User: The target is an MbcA/ParS/Xre antitoxin family protein from Pseudomonadaceae.

Target sequence: MGSADGYLSAAMSLQASEVFCRLVETLDALLELYEGDLEGALRWLTAPNVVLANERPVELLATEAGTRAVQQAIHAIEYGLPV

Starting antibody Fv, each chain numbered sequentially: VH: QVQLVQSGAEVKKPGASVKVSCKASGYTFTDDDLSWVRQAPGQGLEWMGVIIDEDNTHYAQKLQGRVTMTTDTSTSTAYMELRSLRSDDTAVYYCARKLRTRLDVWGQGTTVTVSS VL: DIQMTQSPSSLSASVGDRVTITCRASEDIDSFLSWYQQKPGKAPKLLIYAADKLETGVPSRFSGSGSGTDFTLTISSLQPEDFATYYCQQGLNGITFGQGTKLEIK

In silico complex, binder last:
């Protein structure tokens, strides 16, 4: 009962912590881009995004690959890059 | 006070190159991006590219292959070189500081005339 | 590329008039829109950023509004020094300027 359940619980907690860190980092980047406009930053994070194949950026943060795509989209805006 | 001061006017023949300088003062040069924008006579503004740092520049697709943007951090100076000049490159060339998605401080402009 | 279309291309107005200039993006650009003023022989000057935020030192008679694809610059009471050409600029996908709106004295 104990050690298998303990390992699974610890593994799920680490994954949740990693997703939370990616969310915080992404929101920090968006708040900087939006000049402190939290409503704008949250709107971008939660709305379907055509550059991201109409996915919601917040949902892509569940994976490292999705997070890289989201960060690249933010980076492109920051640098004035066409996408 | 933040200032961008550009080099003087240039007259060139088709096929030549031009290099415009932009000296920054009043801020930490390496903290912010620098963009170049040109304006042909009687026309609107055309974005040319952005310098993020020495190894990180991005150019408008129309100009890719003809333009090079560089910096010298020891003198807080940015450069824009446009090669293989044509008569339709006649314009005023501006440098501007890019802050997030806006161009908040502009140089005075450098007139480049390309004539046969 | 995102195209920015300004309306009108030119207009005449008198000192004291309320002036409205519009800018339409070909795609949703959120709030990543800036407005610039340019007088003859001078560099552009930033007026408005993030659609509705006034740049430091710009008179409060200038205001911006809009989001998505439709944006407006308003001058509430036109002054002699406001006769210029005005440009919008999107910053979501590259950088693109509108074609300009020339504001002339009547």
């Amino acid at each position: 009962m104990g050690s298998a359940d303990g390992y699974l619980s610890a593994a799920m907690s680490l994954q949740a912590s990693e997703v939370f860190c990616r969310l915080v980092e992404t929101l920090d980047a968006l708040l900087e881009l939006y000049e402190g406009d939290l409503e704008g930053a949250l709107r971008w994070l939660t709305a379907p995004n055509v550059v991201l194949a109409n996915e919601r950026p917040v949902e892509l943060l569940a994976t490292e690959a999705g997070t890289r795509a989201v960060q690249q989209a933010i980076h492109a805006i920051e640098y004035g890059l066409p996408v | 006070q933040v200032q961008l001061v550009q080099s003087g006017a240039e007259v060139k023949k088709p096929g030549a190159s031009v290099k415009v300088s932009c000296k920054a003062s009043g801020y930490t040069f390496t903290d912010d991006d620098l963009s170049w924008v040109r304006q042909a006579p009687g026309q609107g503004l055309e974005w040319m590219g952005v310098i993020i740092d020495e190894d990180n520049t991005h150019y408008a697709q129309k100009l890719q292959g003809r333009v090079t943007m560089t910096t010298d951090t020891s003198t807080s100076t940015a450069y824009m070189e446009l090669r293989s000049l044509r008569s339709d490159d006649t314009a005023v060339y501006y440098c501007a500081r890019k802050l997030r998605t806006r161009l908040d401080v502009w140089g005075q402009g450098t007139t480049v005339t390309v004539s046969s | 590329d995102i195209q920015m279309t300004q309306s009108p291309s030119s207009l005449s107005a008198s000192v004291g008039d309320r002036v409205t200039i519009t800018c339409r993006a070909s795609e949703d650009i959120d709030s990543f829109l800036s407005w610039y003023q340019q007088k003859p022989g001078k560099a552009p000057k930033l007026l408005i950023y993030a659609a509705d935020k006034l740049e430091t030192g710009v008179p409060s008679r200038f205001s911006g509004s809009g989001s998505g694809t439709d944006f407006t610059l308003t001058i509430s009471s036109l002054q002699p020094e406001d006769f210029a050409t005005y440009y919008c600029q999107q910053g979501l996908n590259g950088i693109t300027f509108g074609q300009g709106t020339k504001l002339e004295i009547k």

All structures and binding outcomes here are computed predictions, not experimental measurements.

What does VL S31F/Y49R do?

Reply: It is predicted to weaken binding. In CDR-L1, Phe31 rests against target Tyr34, which serine only grazed. Framework Arg49 replaces tyrosine's packing against target Glu35 with a salt bridge. Both look reasonable, so the contacts do not explain the loss.

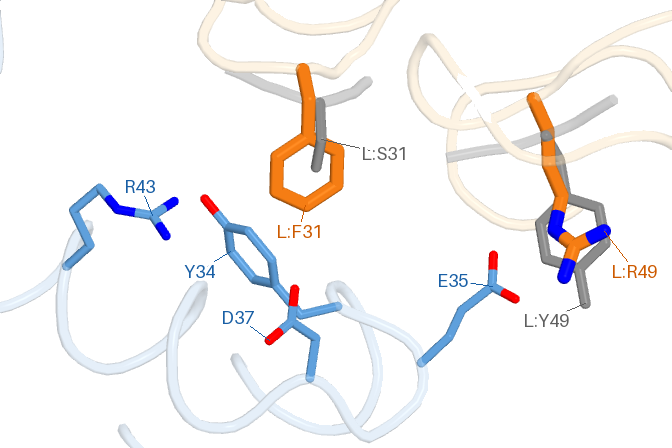
VL S31F/Y49R near target Tyr34, Glu35, Asp37 and Arg43, with old side chains gray, new ones orange and target residues blue. These views use one predicted model apiece and draw its polar contacts as dashes; the text follows the consensus of the predictions, so the two can differ.

User: And VH R100Y with VL S31D/L92I?

Reply: The ranking is essentially unchanged. In CDR-H3, Tyr100 gives up arginine's salt bridge to target Glu32 but adds packing with Leu33. VL Asp31 pairs with target Arg43 while approaching the like-charged Asp37, so the effects may cancel. In CDR-L3, Ile92 meets target Ile77 as leucine did. The starting design remains the template.

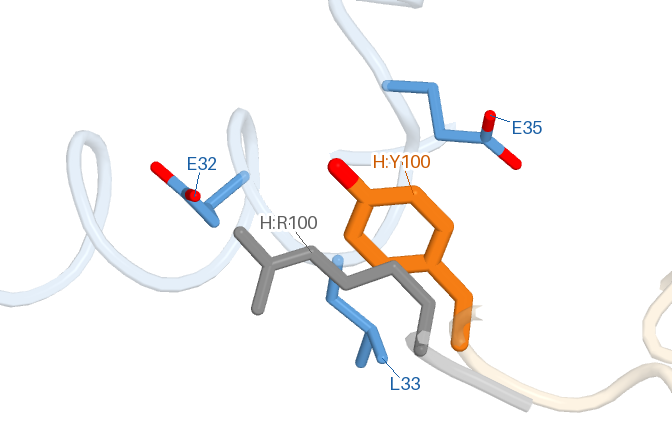
VH R100Y with target Glu32, Leu33 and Glu35.

User: What about VL D30G/L92W?

Reply: This design ranks worse. Glycine in CDR-L1 forfeits Asp30's hydrogen bond and packing with target Tyr34, and its salt bridge to Arg43. Trp92 keeps target Ile77 and reaches Trp44, but that extra surface apparently cannot compensate.

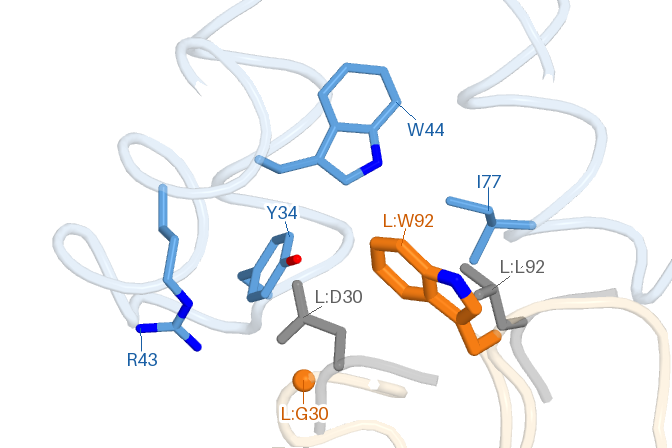
VL D30G/L92W with target Tyr34, Arg43, Trp44 and Ile77.

User: How does VH R100V with VL N93K fare?

Reply: Predicted binding holds about level. Val100 lies against target Leu33 and Glu35, without the Glu32 salt bridge. In CDR-L3, Lys93 only brushes target Leu81 and Pro82, losing asparagine's hydrogen bond to the Val83 backbone. Neither polar contact seems indispensable, and the template stays.

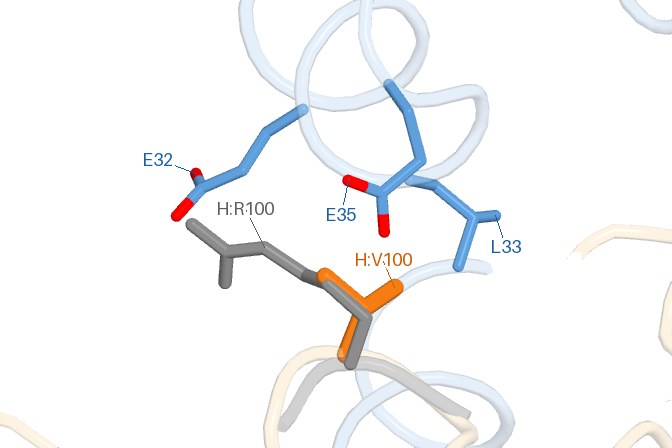
VH R100V with target Glu32, Leu33 and Glu35.

User: What happens with VH K98R/R102A and VL G91N?

Reply: The result is a predicted loss. In CDR-H3, Arg98 keeps lysine's hydrogen bond to the target Glu78 backbone and also engages Tyr79. In CDR-L3, Asn91 bonds to the backbone of target Ile77. However, VH Ala102 abandons the salt bridge to target Glu35, a plausible cause that this combination cannot isolate.

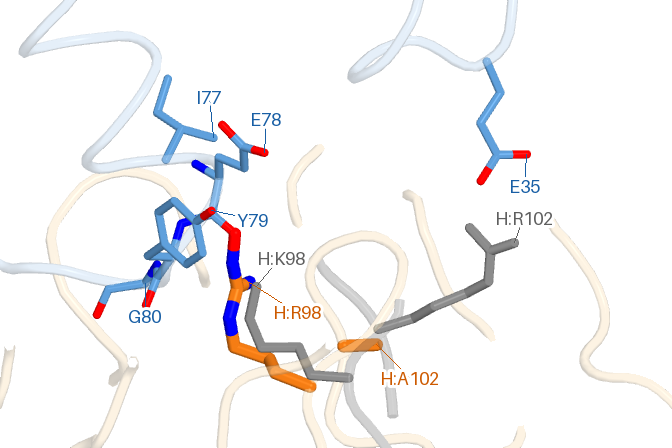
VH K98R/R102A with target Glu35, Ile77, Glu78, Tyr79 and Gly80.

User: And VL N93V/G94H?

Reply: The pair is predicted to diminish binding. Val93 retains target Pro82 but loses Val83. His94 also touches Pro82, while its backbone hydrogen bond shifts from target Leu81 to Gly80. Replacing glycine may disturb how CDR-L3 lies along the target's tail.

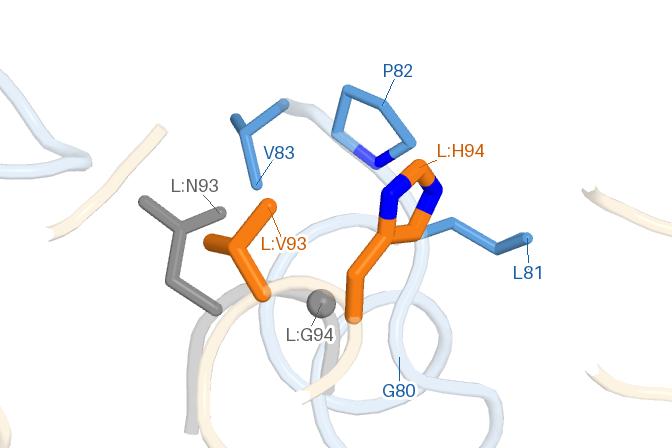
VL N93V/G94H with target Gly80, Leu81, Pro82 and Val83.

User: What about VH D33L/D104G with VL I95T?

Reply: These are predicted to boost binding, and the design becomes the template. In CDR-H1, Asp33 sat at the fringe of target Glu78 and Tyr79, whereas Leu33 settles against Tyr79. Nonpolar packing, with one less negative charge beside Glu78, is a likely explanation. VH Gly104 in CDR-H3 and VL Thr95 in CDR-L3 make no lasting target contact, though they could contribute indirectly.

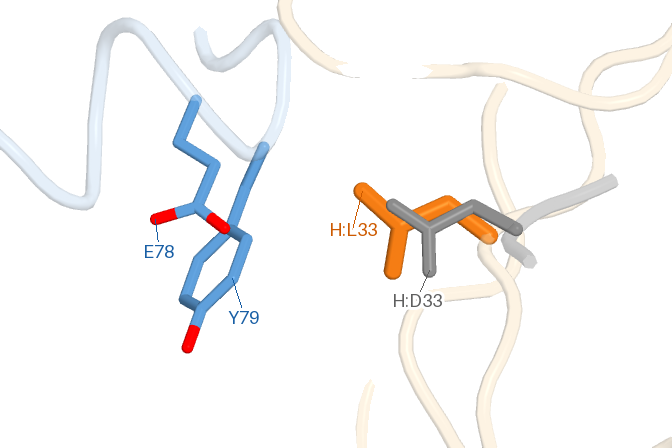
VH D33L with target Glu78 and Tyr79.

User: How does VH R100K/R102K compare?

Reply: It ranks about even, leaving the template in place. Lys100 keeps the salt bridge to target Glu32 and adds one to Glu78, but drops the hydrogen bond to Glu32's backbone and the packing with Glu35. Lys102 still pairs with Glu35. Either basic side chain seems to suit this acidic patch.

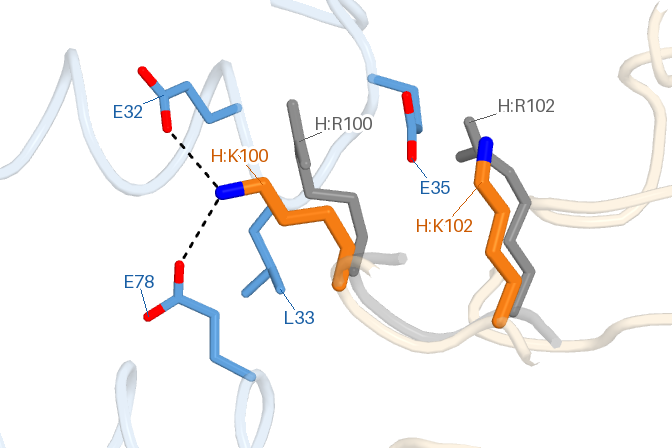
VH R100K/R102K with target Glu32, Leu33, Glu35 and Glu78.

User: And VH L99Y with VL G94D?

Reply: There is a large predicted loss. In CDR-H3, Tyr99 only skims target Glu35, as leucine did. VL Asp94 forms a backbone hydrogen bond with target Gly80, while neighboring Asn93 loses its bond to Val83. That suggests a disturbed CDR-L3, though Tyr99 may share responsibility.

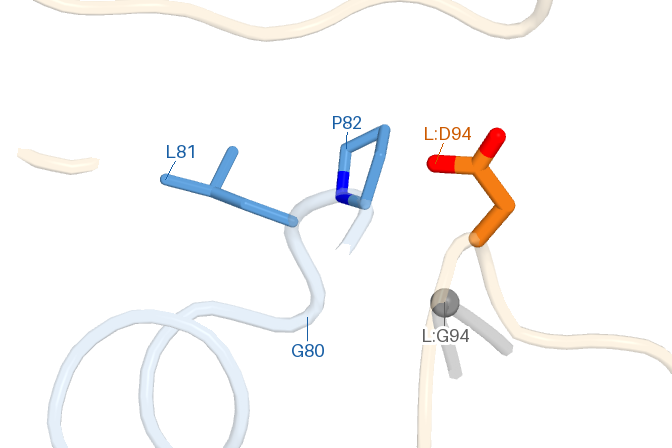
VL G94D with target Gly80, Leu81 and Pro82.

User: What does VH N56S with VL T95V do?

Reply: It is predicted to strengthen binding, so both substitutions join the template. Position 56 in CDR-H2 stays clear of the target with either residue. Val95 lightly touches target Gly80, unlike threonine, and VH His58 gains packing with Pro82. These small changes do not clearly explain the gain.

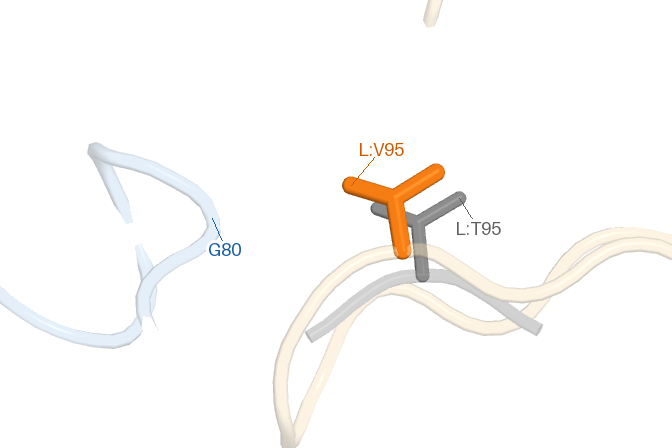
VL T95V with target Gly80.

User: What about VL F32Y/N93Q?

Reply: This ranks far worse. In CDR-L1, Phe32 nestled against target Leu33 and Tyr34. Tyr32 instead hydrogen-bonds to Tyr34 and leans on Ile77, and VL Asp30 loses its Tyr34 packing. The longer Gln93 still touches target Val83 but misses its backbone. The added hydroxyl may displace a well-seated ring, although both substitutions could matter.

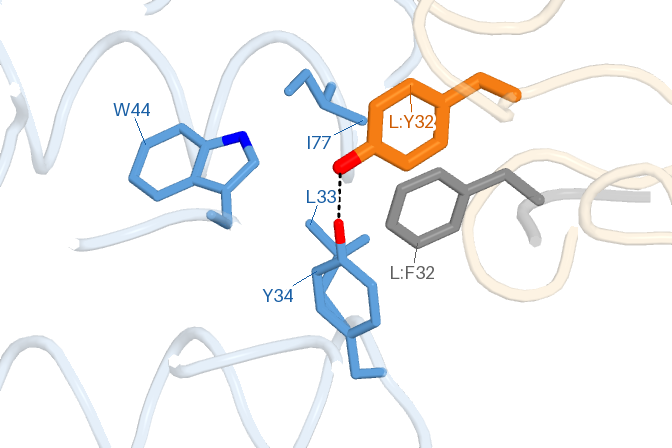
VL F32Y with target Leu33, Tyr34, Trp44 and Ile77.

User: And VL N93D/G94Y?

Reply: Predicted binding weakens sharply. Asp93 preserves asparagine's contacts with target Val83, and Tyr94 keeps the backbone bond to Leu81 while adding Pro82, so these contacts do not explain the drop. Position 94 may need glycine's flexibility, or Asp93 may be unwelcome near the target's terminal carboxylate.

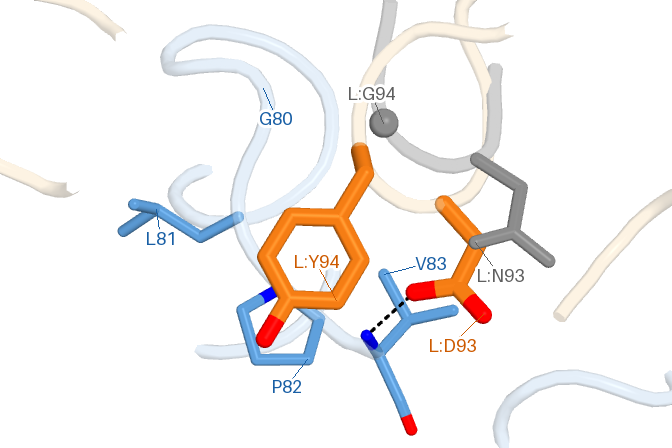
VL N93D/G94Y with target Gly80, Leu81, Pro82 and Val83.

User: How about VH L33Q/K98Y with VL G91A?

Reply: The combination is predicted to diminish binding. Gln33 still meets target Tyr79, and Ala91, like glycine, hardly reaches Ile77. Tyr98 spreads over target Glu78, Tyr79 and Gly80, moving its hydrogen bond from the Glu78 backbone to that of Ile77. VH Arg100 loses its hold on target Glu32, so the ring may rearrange CDR-H3. Losing the positive charge near Glu78 could also hurt.

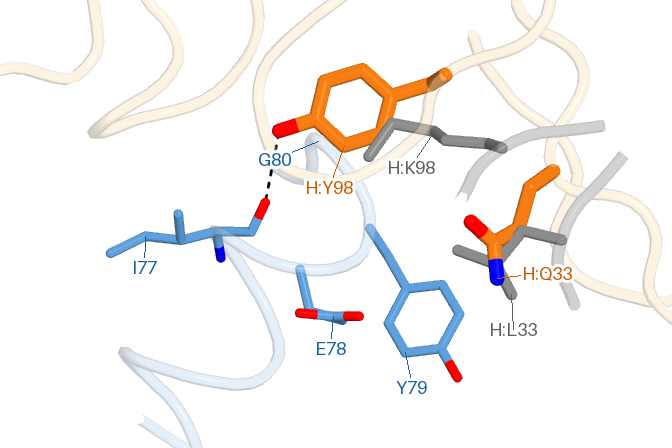
VH L33Q/K98Y with target Ile77, Glu78, Tyr79 and Gly80.

User: What happens with VL F32E/V95A?

Reply: It ranks much worse, and the prediction gives no reliable bound arrangement, so new contacts are unknown. Glu32 removes the ring that met target Leu33 and Tyr34 and puts a negative charge near an acidic stretch. That seems likelier to matter than trimming Val95, which only grazed target Gly80.

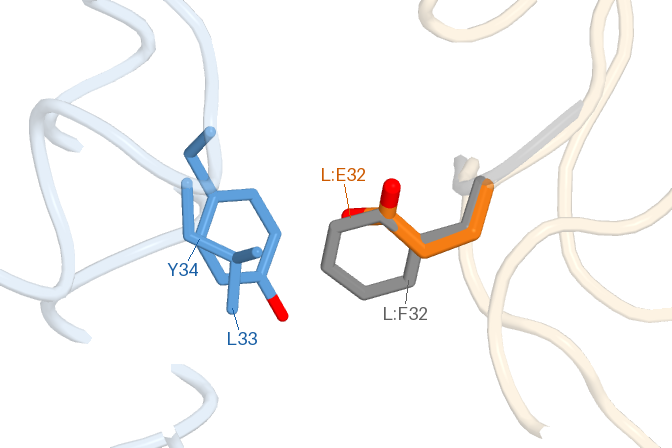
VL F32E laid onto the earlier design's pose, with target Leu33 and Tyr34.

User: And VH R100N with VL D30Y/N93L?

Reply: This is a predicted loss. Asn100 trades target Glu32 and Glu35 for Leu33, and Leu93 touches target Pro82 and Val83 without the backbone hydrogen bond. Tyr30 reaches target Arg43, Trp44, Pro48 and Asn49 but surrenders aspartate's Tyr34 contacts and salt bridge. As with glycine at position 30, losing those interactions may be the cost.

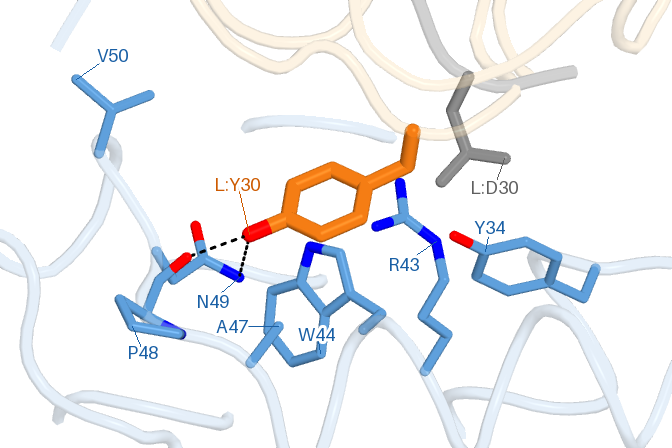
VL D30Y with target Tyr34, Arg43, Trp44, Ala47, Pro48, Asn49 and Val50.

User: Which design is best overall?

Reply: The template carrying VH D33L/N56S/D104G and VL I95V ranks far better than the start, with a confidently predicted interface.

Final sequence: VH: QVQLVQSGAEVKKPGASVKVSCKASGYTFTDDLLSWVRQAPGQGLEWMGVIIDEDSTHYAQKLQGRVTMTTDTSTSTAYMELRSLRSDDTAVYYCARKLRTRLGVWGQGTTVTVSS VL: DIQMTQSPSSLSASVGDRVTITCRASEDIDSFLSWYQQKPGKAPKLLIYAADKLETGVPSRFSGSGSGTDFTLTISSLQPEDFATYYCQQGLNGVTFGQGTKLEIK

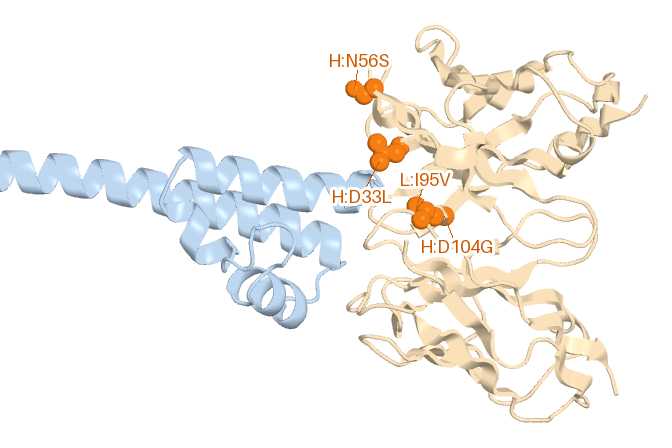
The final complex, with the target pale blue, the binder pale orange and side chains that differ from the start as orange spheres.

User: What does this target want from a binder?

Reply: The predictions favor nonpolar packing around target Tyr79, from VH Leu33 and Ile52, with VH His58 against Leu81 and Pro82 and VL Leu92 against Ile77. For the acidic residues, they favor VH Lys98 at the Glu78 backbone and arginine or lysine at VH 102 facing Glu35. VH 100 appears more tolerant, accepting lysine, tyrosine or valine in the combinations tried.

They also favor VL Asp30 linking target Tyr34 and Arg43, VL Phe32 against Leu33 and Tyr34, and VL Tyr49 beside Glu35. Along the target's tail, VL Gly94 is preferred, while VL Asn93 supplies a backbone hydrogen bond that appears less essential.

Avoid replacing VL Asp30, Phe32 or Gly94, or enlarging VH Lys98. Every design doing so ranks worse, often despite new contacts, though each also carries other substitutions.